# Side-chain swaps in a minibinder against a DUF1440 domain-containing protein

The target was a DUF1440 domain-containing protein from Oxalobacteraceae.

Target sequence: MKAFPLALRHGALSGSLASILSAAALAACGKRETGSMFAAVNAISHWLWGDRAALRDEPSFRHTALGYAIHHASGMFWGVLFERYVSRILDRKKVAPTLAAAAGATAVACFVDYQLTPHRLQPGYEMRLSRPALLLVYGAFGAGLAAGAWWLRRR

Starting binder sequence: MSKKDKNNPFYFFLYKVEQEDEAENSPEGLRALLADADNREEIAENIEDYPEYDMSEETRKRKLKLIERVKKEVRAELAALQ

A model of the two together, with the target as the first chain:
Amino acid sequence: MKAFPLALRHGALSGSLASILSAAALAACGKRETGSMFAAVNAISHWLWGDRAALRDEPSFRHTALGYAIHHASGMFWGVLFERYVSRILDRKKVAPTLAAAAGATAVACFVDYQLTPHRLQPGYEMRLSRPALLLVYGAFGAGLAAGAWWLRRR
Amino acid sequence: MSKKDKNNPFYFFLYKVEQEDEAENSPEGLRALLADADNREEIAENIEDYPEYDMSEETRKRKLKLIERVKKEVRAELAALQ
């Protein structure tokens, strides 16, 4: 198991890539399904403002910037856990094990988000996006974790 | 007093958030939100009359549930201000 200070540093980077790639998927899916590239990220701000945030389609500091901040922080949290607990697999520097570890971590994150988390703390974009869109968003998240883990081990 | 310390690197960001919050939670902002929710409900309930919207039945049902929750909340807030 990777030491916690190193897991924070590496996991924050892997989690940031996961957050950026999944945010791109949120924007694309949001544009396709609602007409607004901001609607899905705005919905995340429901942590702060309640479910009315999920009806906001326009960019704003209150919804878009804060929604993204929550999104990125959440991704870094999962990235830290990923680097903390599966680093031995990632340190093998093999493509298939890295992808499998990232997929597993993503599946755990998805399970926790929707099975173990009260409504107020769920991501929120599930109120606007279809289930296939959610699969794309989580797929992009997992790809970001894998890419971050791969890049960090290549320096 | 709602303004933040100018020496804080996040002063501008927090000021904008507070400005938007004040506008949104004013009686005028809450009435506008309710009117927008009413319009969204009309479109979702009568989706056949709005061919420019491509909305699946699953998405339509989720949206209607969301709108109903939001309208209940906003009405309660408006009543508390009156």
């Amino acid at each position: 198991m990777k030491a916690f200070p190193l897991a924070l540093r590496h996991g924050a980077l892997s989690g940031s890539l996961a957050s950026i790639l999944s945010a791109a998927a949120l924007a694309a899916c949001g544009k396709r399904e609602t007409g607004s590239m901001f609607a899905a990220v705005n919905a995340i701000s429901h942590w702060l403002w309640g479910d009315r945030a999920a009806l906001r389609d326009e960019p704003s500091f209150r919804h878009t910037a804060l929604g993204y901040a929550i999104h990125h922080a959440s991704g870094m949290f999962w990235g830290v856990l990923f680097e903390r607990y599966v680093s031995r697999i990632l340190d093998r520097k093999k493509v298939a094990p890295t992808l499998a570890a990232a997929a597993g971590a993503t599946a755990v994150a998805c399970f926790v988000d929707y099975q173990l988390t009260p409504h107020r703390l769920q991501p929120g974009y599930e109120m606007r996006l279809s289930r296939p869109a959610l699969l794309l968003v989580y797929g992009a998240f997992g790809a970001g974790l894998a890419a971050g883990a791969w890049w960090l081990r290549r320096r | 007093m709602s303004k933040k310390d100018k020496n804080n690197p996040f002063y501008f960001f927090l000021y904008k958030v507070e400005q938007e919050d004040e506008a949104e939670n004013s009686p005028e902002g809450l009435r506008a939100l309710l009117a927008d929710a009413d319009n969204r409900e009309e479109i979702a309930e009568n989706i056949e009359d709005y061919p420019e919207y491509d909305m699946s039945e699953e998405t339509r049902k989720r949206k209607l549930k969301l709108i109903e929750r939001v309208k209940k909340e906003v009405r309660a807030e408006l009543a508390a201000l009156q």

All structures and changes in binding described here were computed predictions, and none was checked by experiment.

## 1. Candidate L33W

When L33W was modeled, the complex with the target was about as stable as before. In the binder's third helix, L33 had rested against target R52, and tryptophan reached target L55 as well. Among the changes elsewhere, binder N25 gained a hydrogen bond to target R52, while binder E58 lost its salt bridge with target R131. Gains and losses may have canceled, and the swap was not kept.

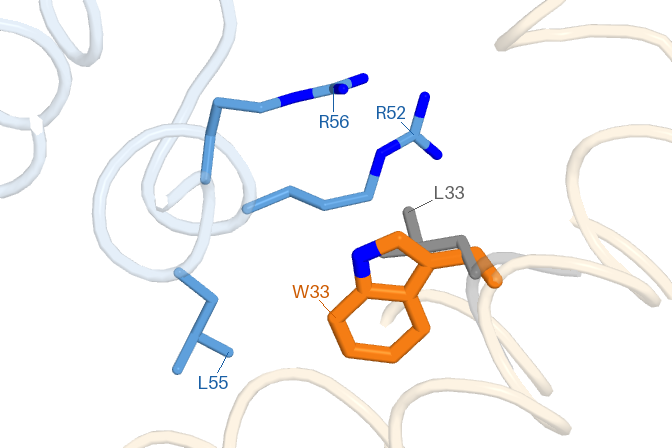
L33W beside target R52, L55 and R56, with the old side chain in gray, the new one in orange and target residues in blue. Only one of the repeated predictions is pictured each time, with dashes for its possible hydrogen bonds; a bond that most other predictions lack is treated as absent in the text.

## 2. Candidate K16Q

Once K16Q was in the sequence, predicted affinity was essentially unchanged. Lysine and glutamine both lay against target F61 from the binder's second helix, suggesting that this contact did not need a positive charge. The starting sequence remained the best design so far.

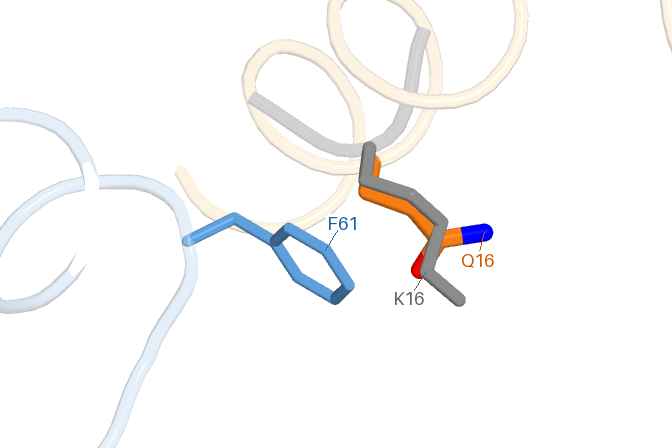
K16Q next to target F61.

## 3. Candidate E20Q

The E20Q variant was predicted to bind the target worse. Binder E20, in the second helix, had nestled against target S60, F61 and R62 and formed hydrogen bonds to the backbone of the latter two. Glutamine retained only the contact and hydrogen bond with target R62, and the binder's own R62 lost its bond to the backbone of target L129.

A carboxylate can accept hydrogen bonds on both oxygens, which probably suited this stretch of backbone better than an amide did. Glutamate stayed.

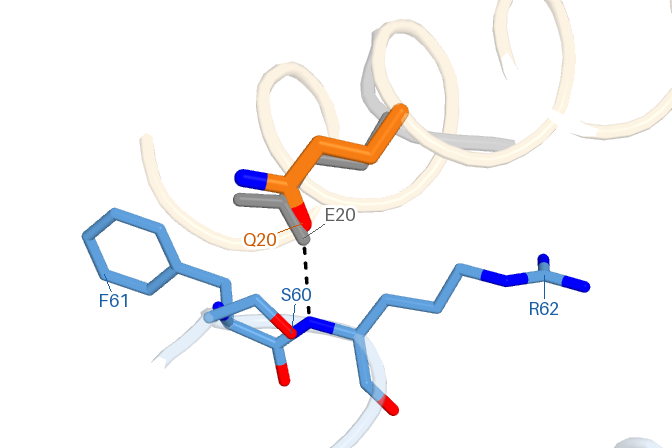
E20Q with target S60, F61 and R62.

## 4. Candidate E24I

With E24I, the binder was expected to hold the target about as tightly as the best design so far. E24, in the binder's second helix, had formed salt bridges with target R56 and R62. Isoleucine gave these up but still leaned on target R56, so nonpolar contact may have been an adequate substitute for charge pairing. The swap was not carried forward.

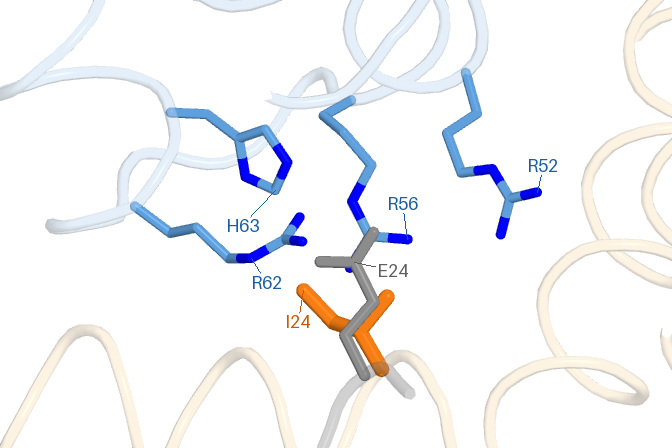
E24I among target R52, R56, R62 and H63.

## 5. Candidate K3A

Modeling suggested that, upon K3A, the binder retained its affinity for the target. Neither lysine nor alanine at this site in the first helix made lasting contact with the target, consistent with a position outside the interface. Lysine was left in place.

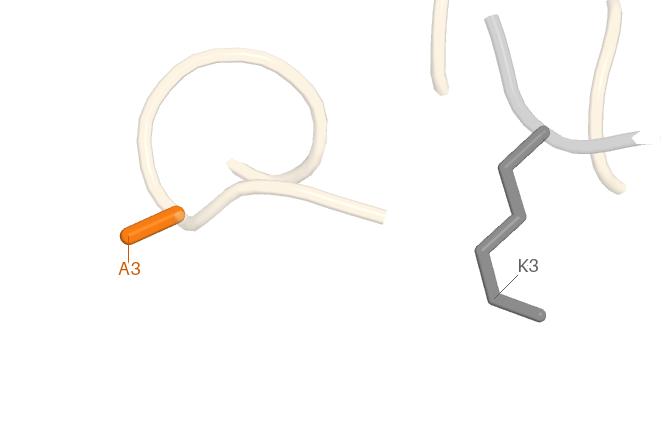
K3A with the old binder laid onto the new pose and no target residue near enough to draw.

## 6. Candidate R69N

Following R69N, predicted binding to the target was practically unaltered. Binder R69, in the fourth helix, had formed a salt bridge with target D51, whereas the shorter asparagine found no regular partner. Binder I67 also lost touch with target L55. The bridge seemed to contribute little, as is common for ion pairs that compete with water, and the swap was set aside.

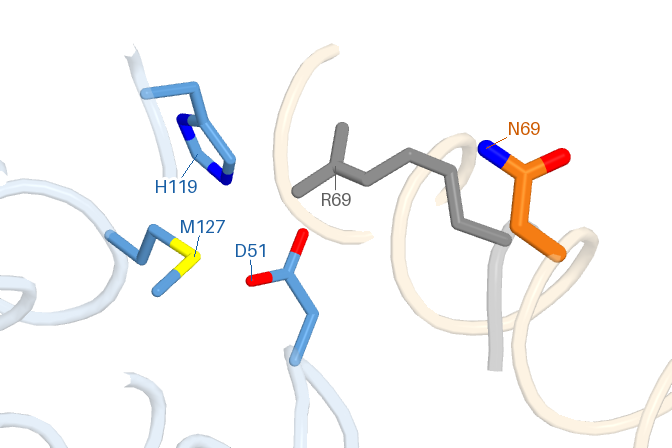
R69N near target D51, H119 and M127.

## 7. Candidate L66K

When L66K was modeled, the complex was destabilized. From the fourth helix, binder L66 had fitted against target D51, A54, L55 and M127. Lysine still touched target D51 and M127 and formed a salt bridge with the aspartate, but it let go of A54 and L55. Binder R69 lost its own bridge to that aspartate, and binder I67 parted from target L55.

New contacts from binder E24 and L33 did not make up the difference. This largely nonpolar patch probably suited a branched hydrocarbon better than a charged chain, and leucine stayed.

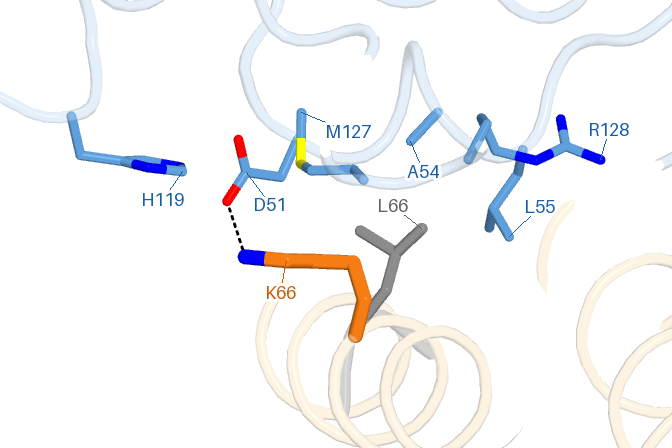
L66K with target D51, A54, L55 and M127 among its neighbors.

## 8. Candidate K16L

Once K16L was in the sequence, predicted affinity was lower. Leucine met target F61 from the second helix, as lysine and glutamine had, so the contacts did not explain the loss. One possibility was that this position preferred a flexible side chain with a polar tip. Lysine was retained.

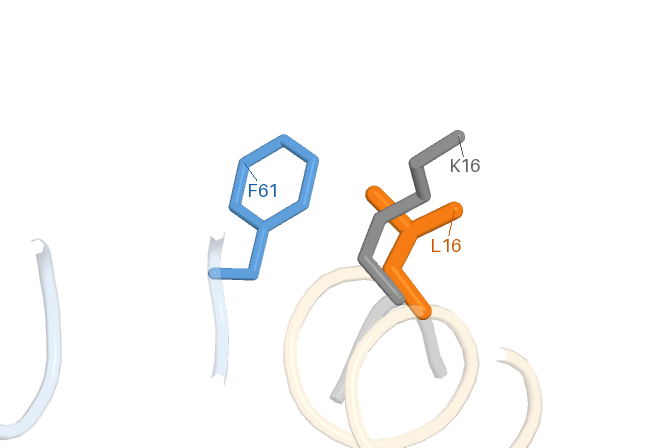
K16L beside target F61.

## 9. Candidate E24G

The E24G variant bound the target less well in the model. Glycine lost the salt bridges to target R56 and R62 and the close contact with R56, leaving only a faint touch on target R62. Isoleucine had shed the same bridges without penalty, so the likelier causes were the missing bulk against target R56 or glycine's tendency to loosen a helix. The swap was dropped.

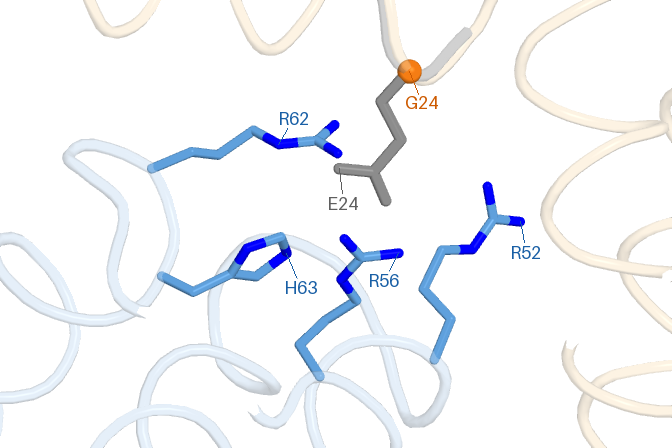
E24G with target R52, R56, R62 and H63.

## 10. Candidate L30R

The candidate carrying L30R was predicted to be about as tight a binder as the best design so far. In the third helix, binder L30 had only grazed target R52. Arginine placed a second positive charge near that residue at no evident cost, perhaps because both side chains had room to move at the rim of the interface. The starting sequence was kept.

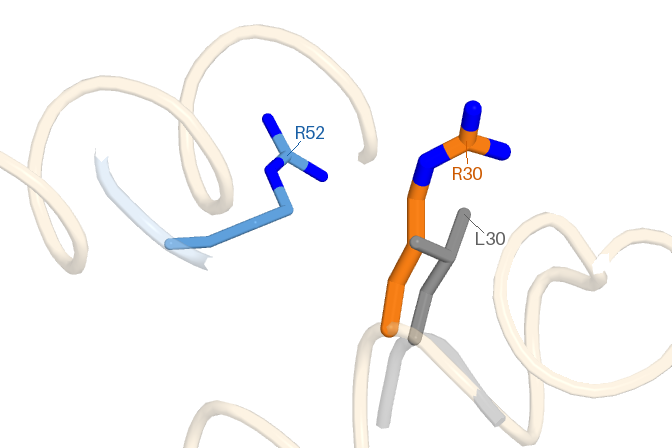
L30R near target R52.

## 11. Candidate L33F

Modeling suggested that, upon L33F, the binder gained affinity for the target. Where leucine had reached only target R52 from the third helix, phenylalanine spanned target R52, L55 and R56. Binder N25 gained a hydrogen bond to target R52 and binder E24 settled against target R62, although binder L66 drew away from target D51.

A flat aromatic ring can lie along arginine side chains while covering a leucine. Tryptophan had brought the same gains at binder N25 and E24 without benefit, but had not engaged target R56, so the fit of the smaller ring was the likely advantage. This candidate became the best design so far.

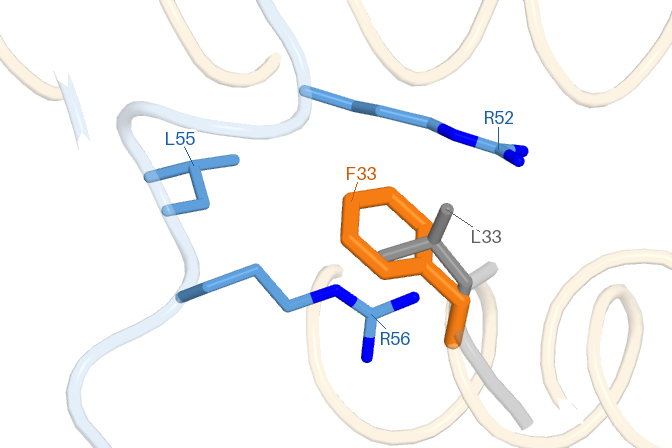
L33F beside target R52, L55 and R56.

## 12. Candidate E20I

Following E20I, made on the L33F design, predicted binding was greatly reduced. Isoleucine touched only target R62, and its side chain could offer no hydrogen bonds to the backbone there. Other parts of the second helix lost contacts too: binder F13 with target A65, binder K16 with target F61, and binder V17 with target L66.

Together with the smaller loss from glutamine, this suggested that the glutamate anchored the helix through its hydrogen bonds. The swap was rejected.

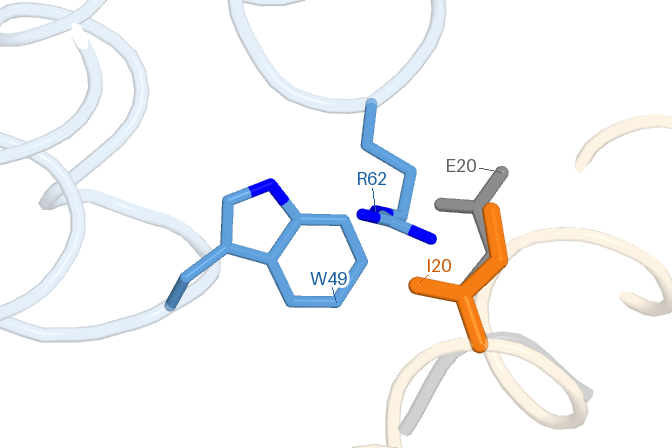
E20I with target W49 and R62, the old binder laid onto the new pose.

## 13. Candidate E77N

When E77N was modeled, the stability of the complex was essentially unaffected. Binder E77, in the fourth helix, had paired with target R52, while asparagine made no persistent contact. This salt bridge also appeared dispensable, and the L33F design went forward as it was.

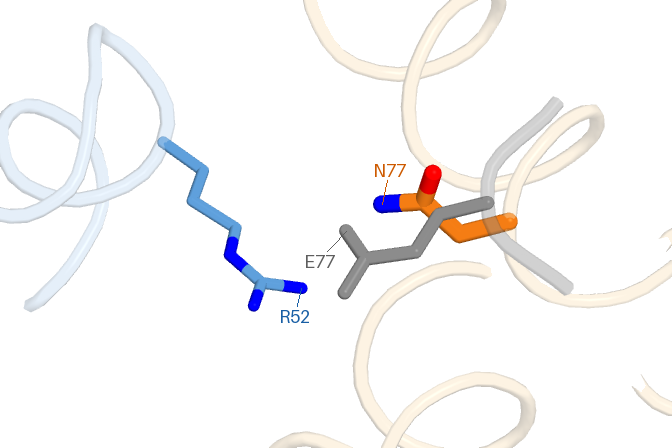
E77N near target R52.

## 14. Candidate V74L

Once V74L was in the sequence, computed affinity stayed about the same. Both side chains merely brushed target R52 from the fourth helix. Nearby contacts were traded: target R52 gained a salt bridge with binder E73 and lost its hydrogen bond with binder N25, while target D51 met binder L66 in place of V70. With no apparent net benefit, the swap was not kept.

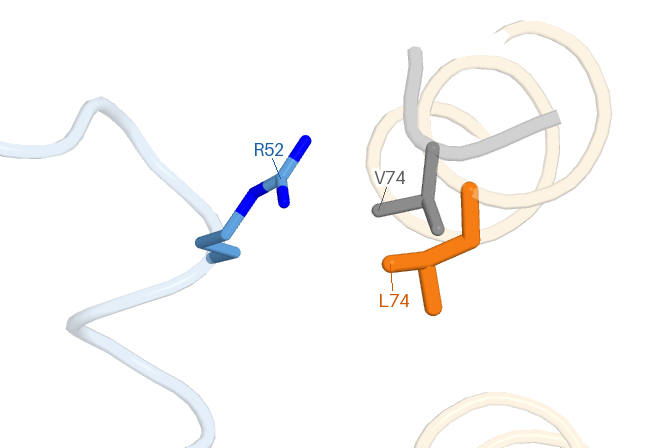
V74L next to target R52.

## 15. Candidate K16Q with F33 present

The K16Q variant of the L33F design was predicted to bind about as well as its parent. Glutamine again preserved the contact with target F61, although binder E24 no longer leaned on target R62. The result supported the view that a neutral polar side chain could stand in for lysine here. The best design so far did not change.

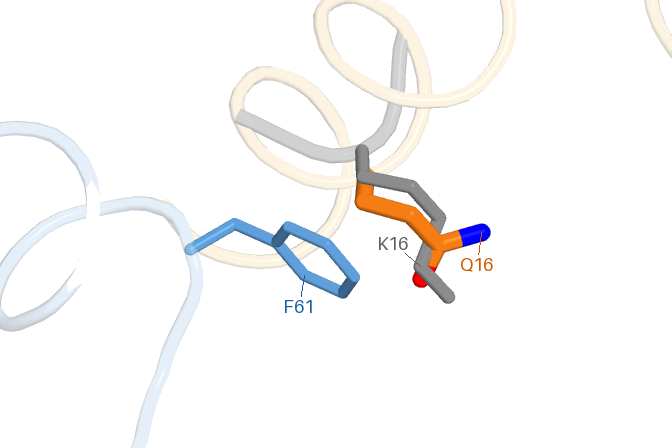
K16Q beside target F61.

## 16. Candidate K63H

With K63H, the binder was expected to hold the target more tightly than the best design so far. In the fourth helix, binder K63 had put a positive charge close to target R128. Histidine, which is mostly uncharged near neutral pH, rested against that arginine instead, and binder D54 gained a salt bridge with target R32. Relief of repulsion and the new contacts may each have helped. The swap was carried forward with L33F.

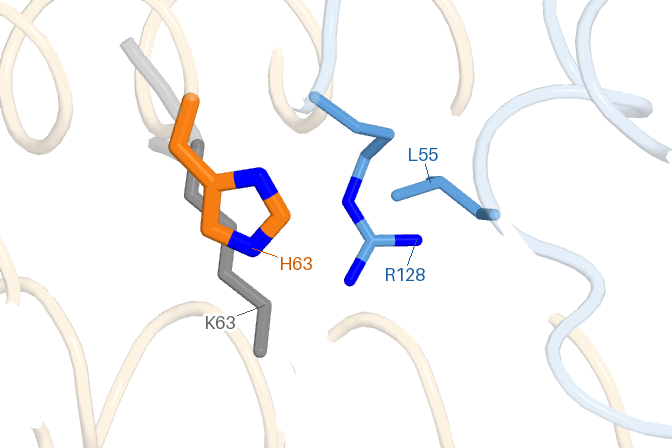
K63H with target L55 and R128.

## 17. Candidate R40Q

Modeling suggested that, upon R40Q, the binder gained affinity. Binder R40, in the third helix, had lain against target L55, donated a hydrogen bond to its backbone and formed a salt bridge with target D57, but it had also sat near the positive charge of target R128. Glutamine kept only the backbone hydrogen bond.

Elsewhere, binder E24 gained a hydrogen bond to target H63 and binder Y53 met target G35, while binder N25 lost its bond to target R52. Removing charge near target R128 plausibly outweighed the lost salt bridge, and the swap was kept.

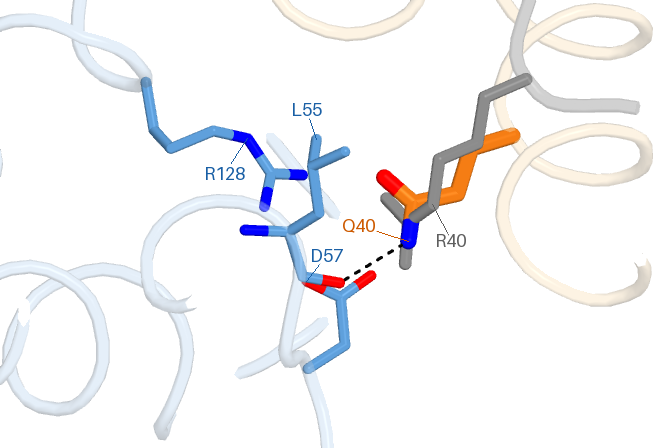
R40Q with target L55, D57 and R128.

## What the predictions favored

The best design overall combined L33F, K63H and R40Q. It was predicted to bind far better than the starting design, and its interface was modeled with confidence.

Final binder sequence: MSKKDKNNPFYFFLYKVEQEDEAENSPEGLRAFLADADNQEEIAENIEDYPEYDMSEETRKRHLKLIERVKKEVRAELAALQ

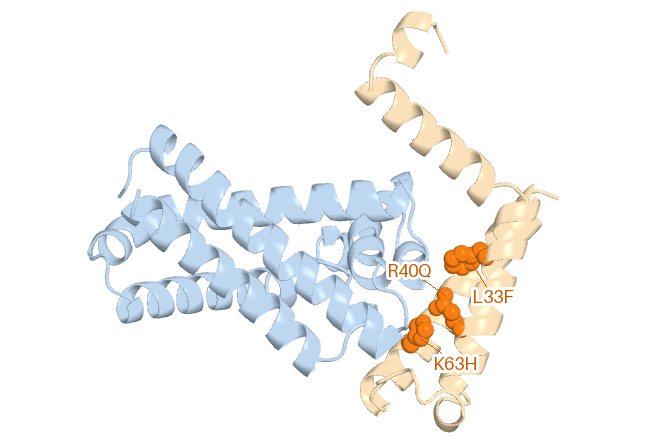
The whole final complex, with the target in pale blue, the binder in pale orange and side chains that differ from the start as orange spheres.

The predictions favored glutamate at binder position 20, where it could accept hydrogen bonds from the backbone of target F61 and R62. Nearby, binder F13 and V17 covered target F61 and L66, though neither was varied. Around target L55, the preferred binder residues were leucine at 66 and phenylalanine at 33, where the larger tryptophan brought no gain. Near target R128, histidine at binder position 63 and glutamine at 40 did better than positively charged side chains.

Salt bridges from binder positions 24, 69 and 77 could each be given up with little predicted effect. The choices to avoid in the binder, according to the models, were loss of the carboxylate at 20, glycine at 24, leucine in place of a long polar side chain at 16, lysine in the nonpolar contact at 66, and positive charge facing target R128.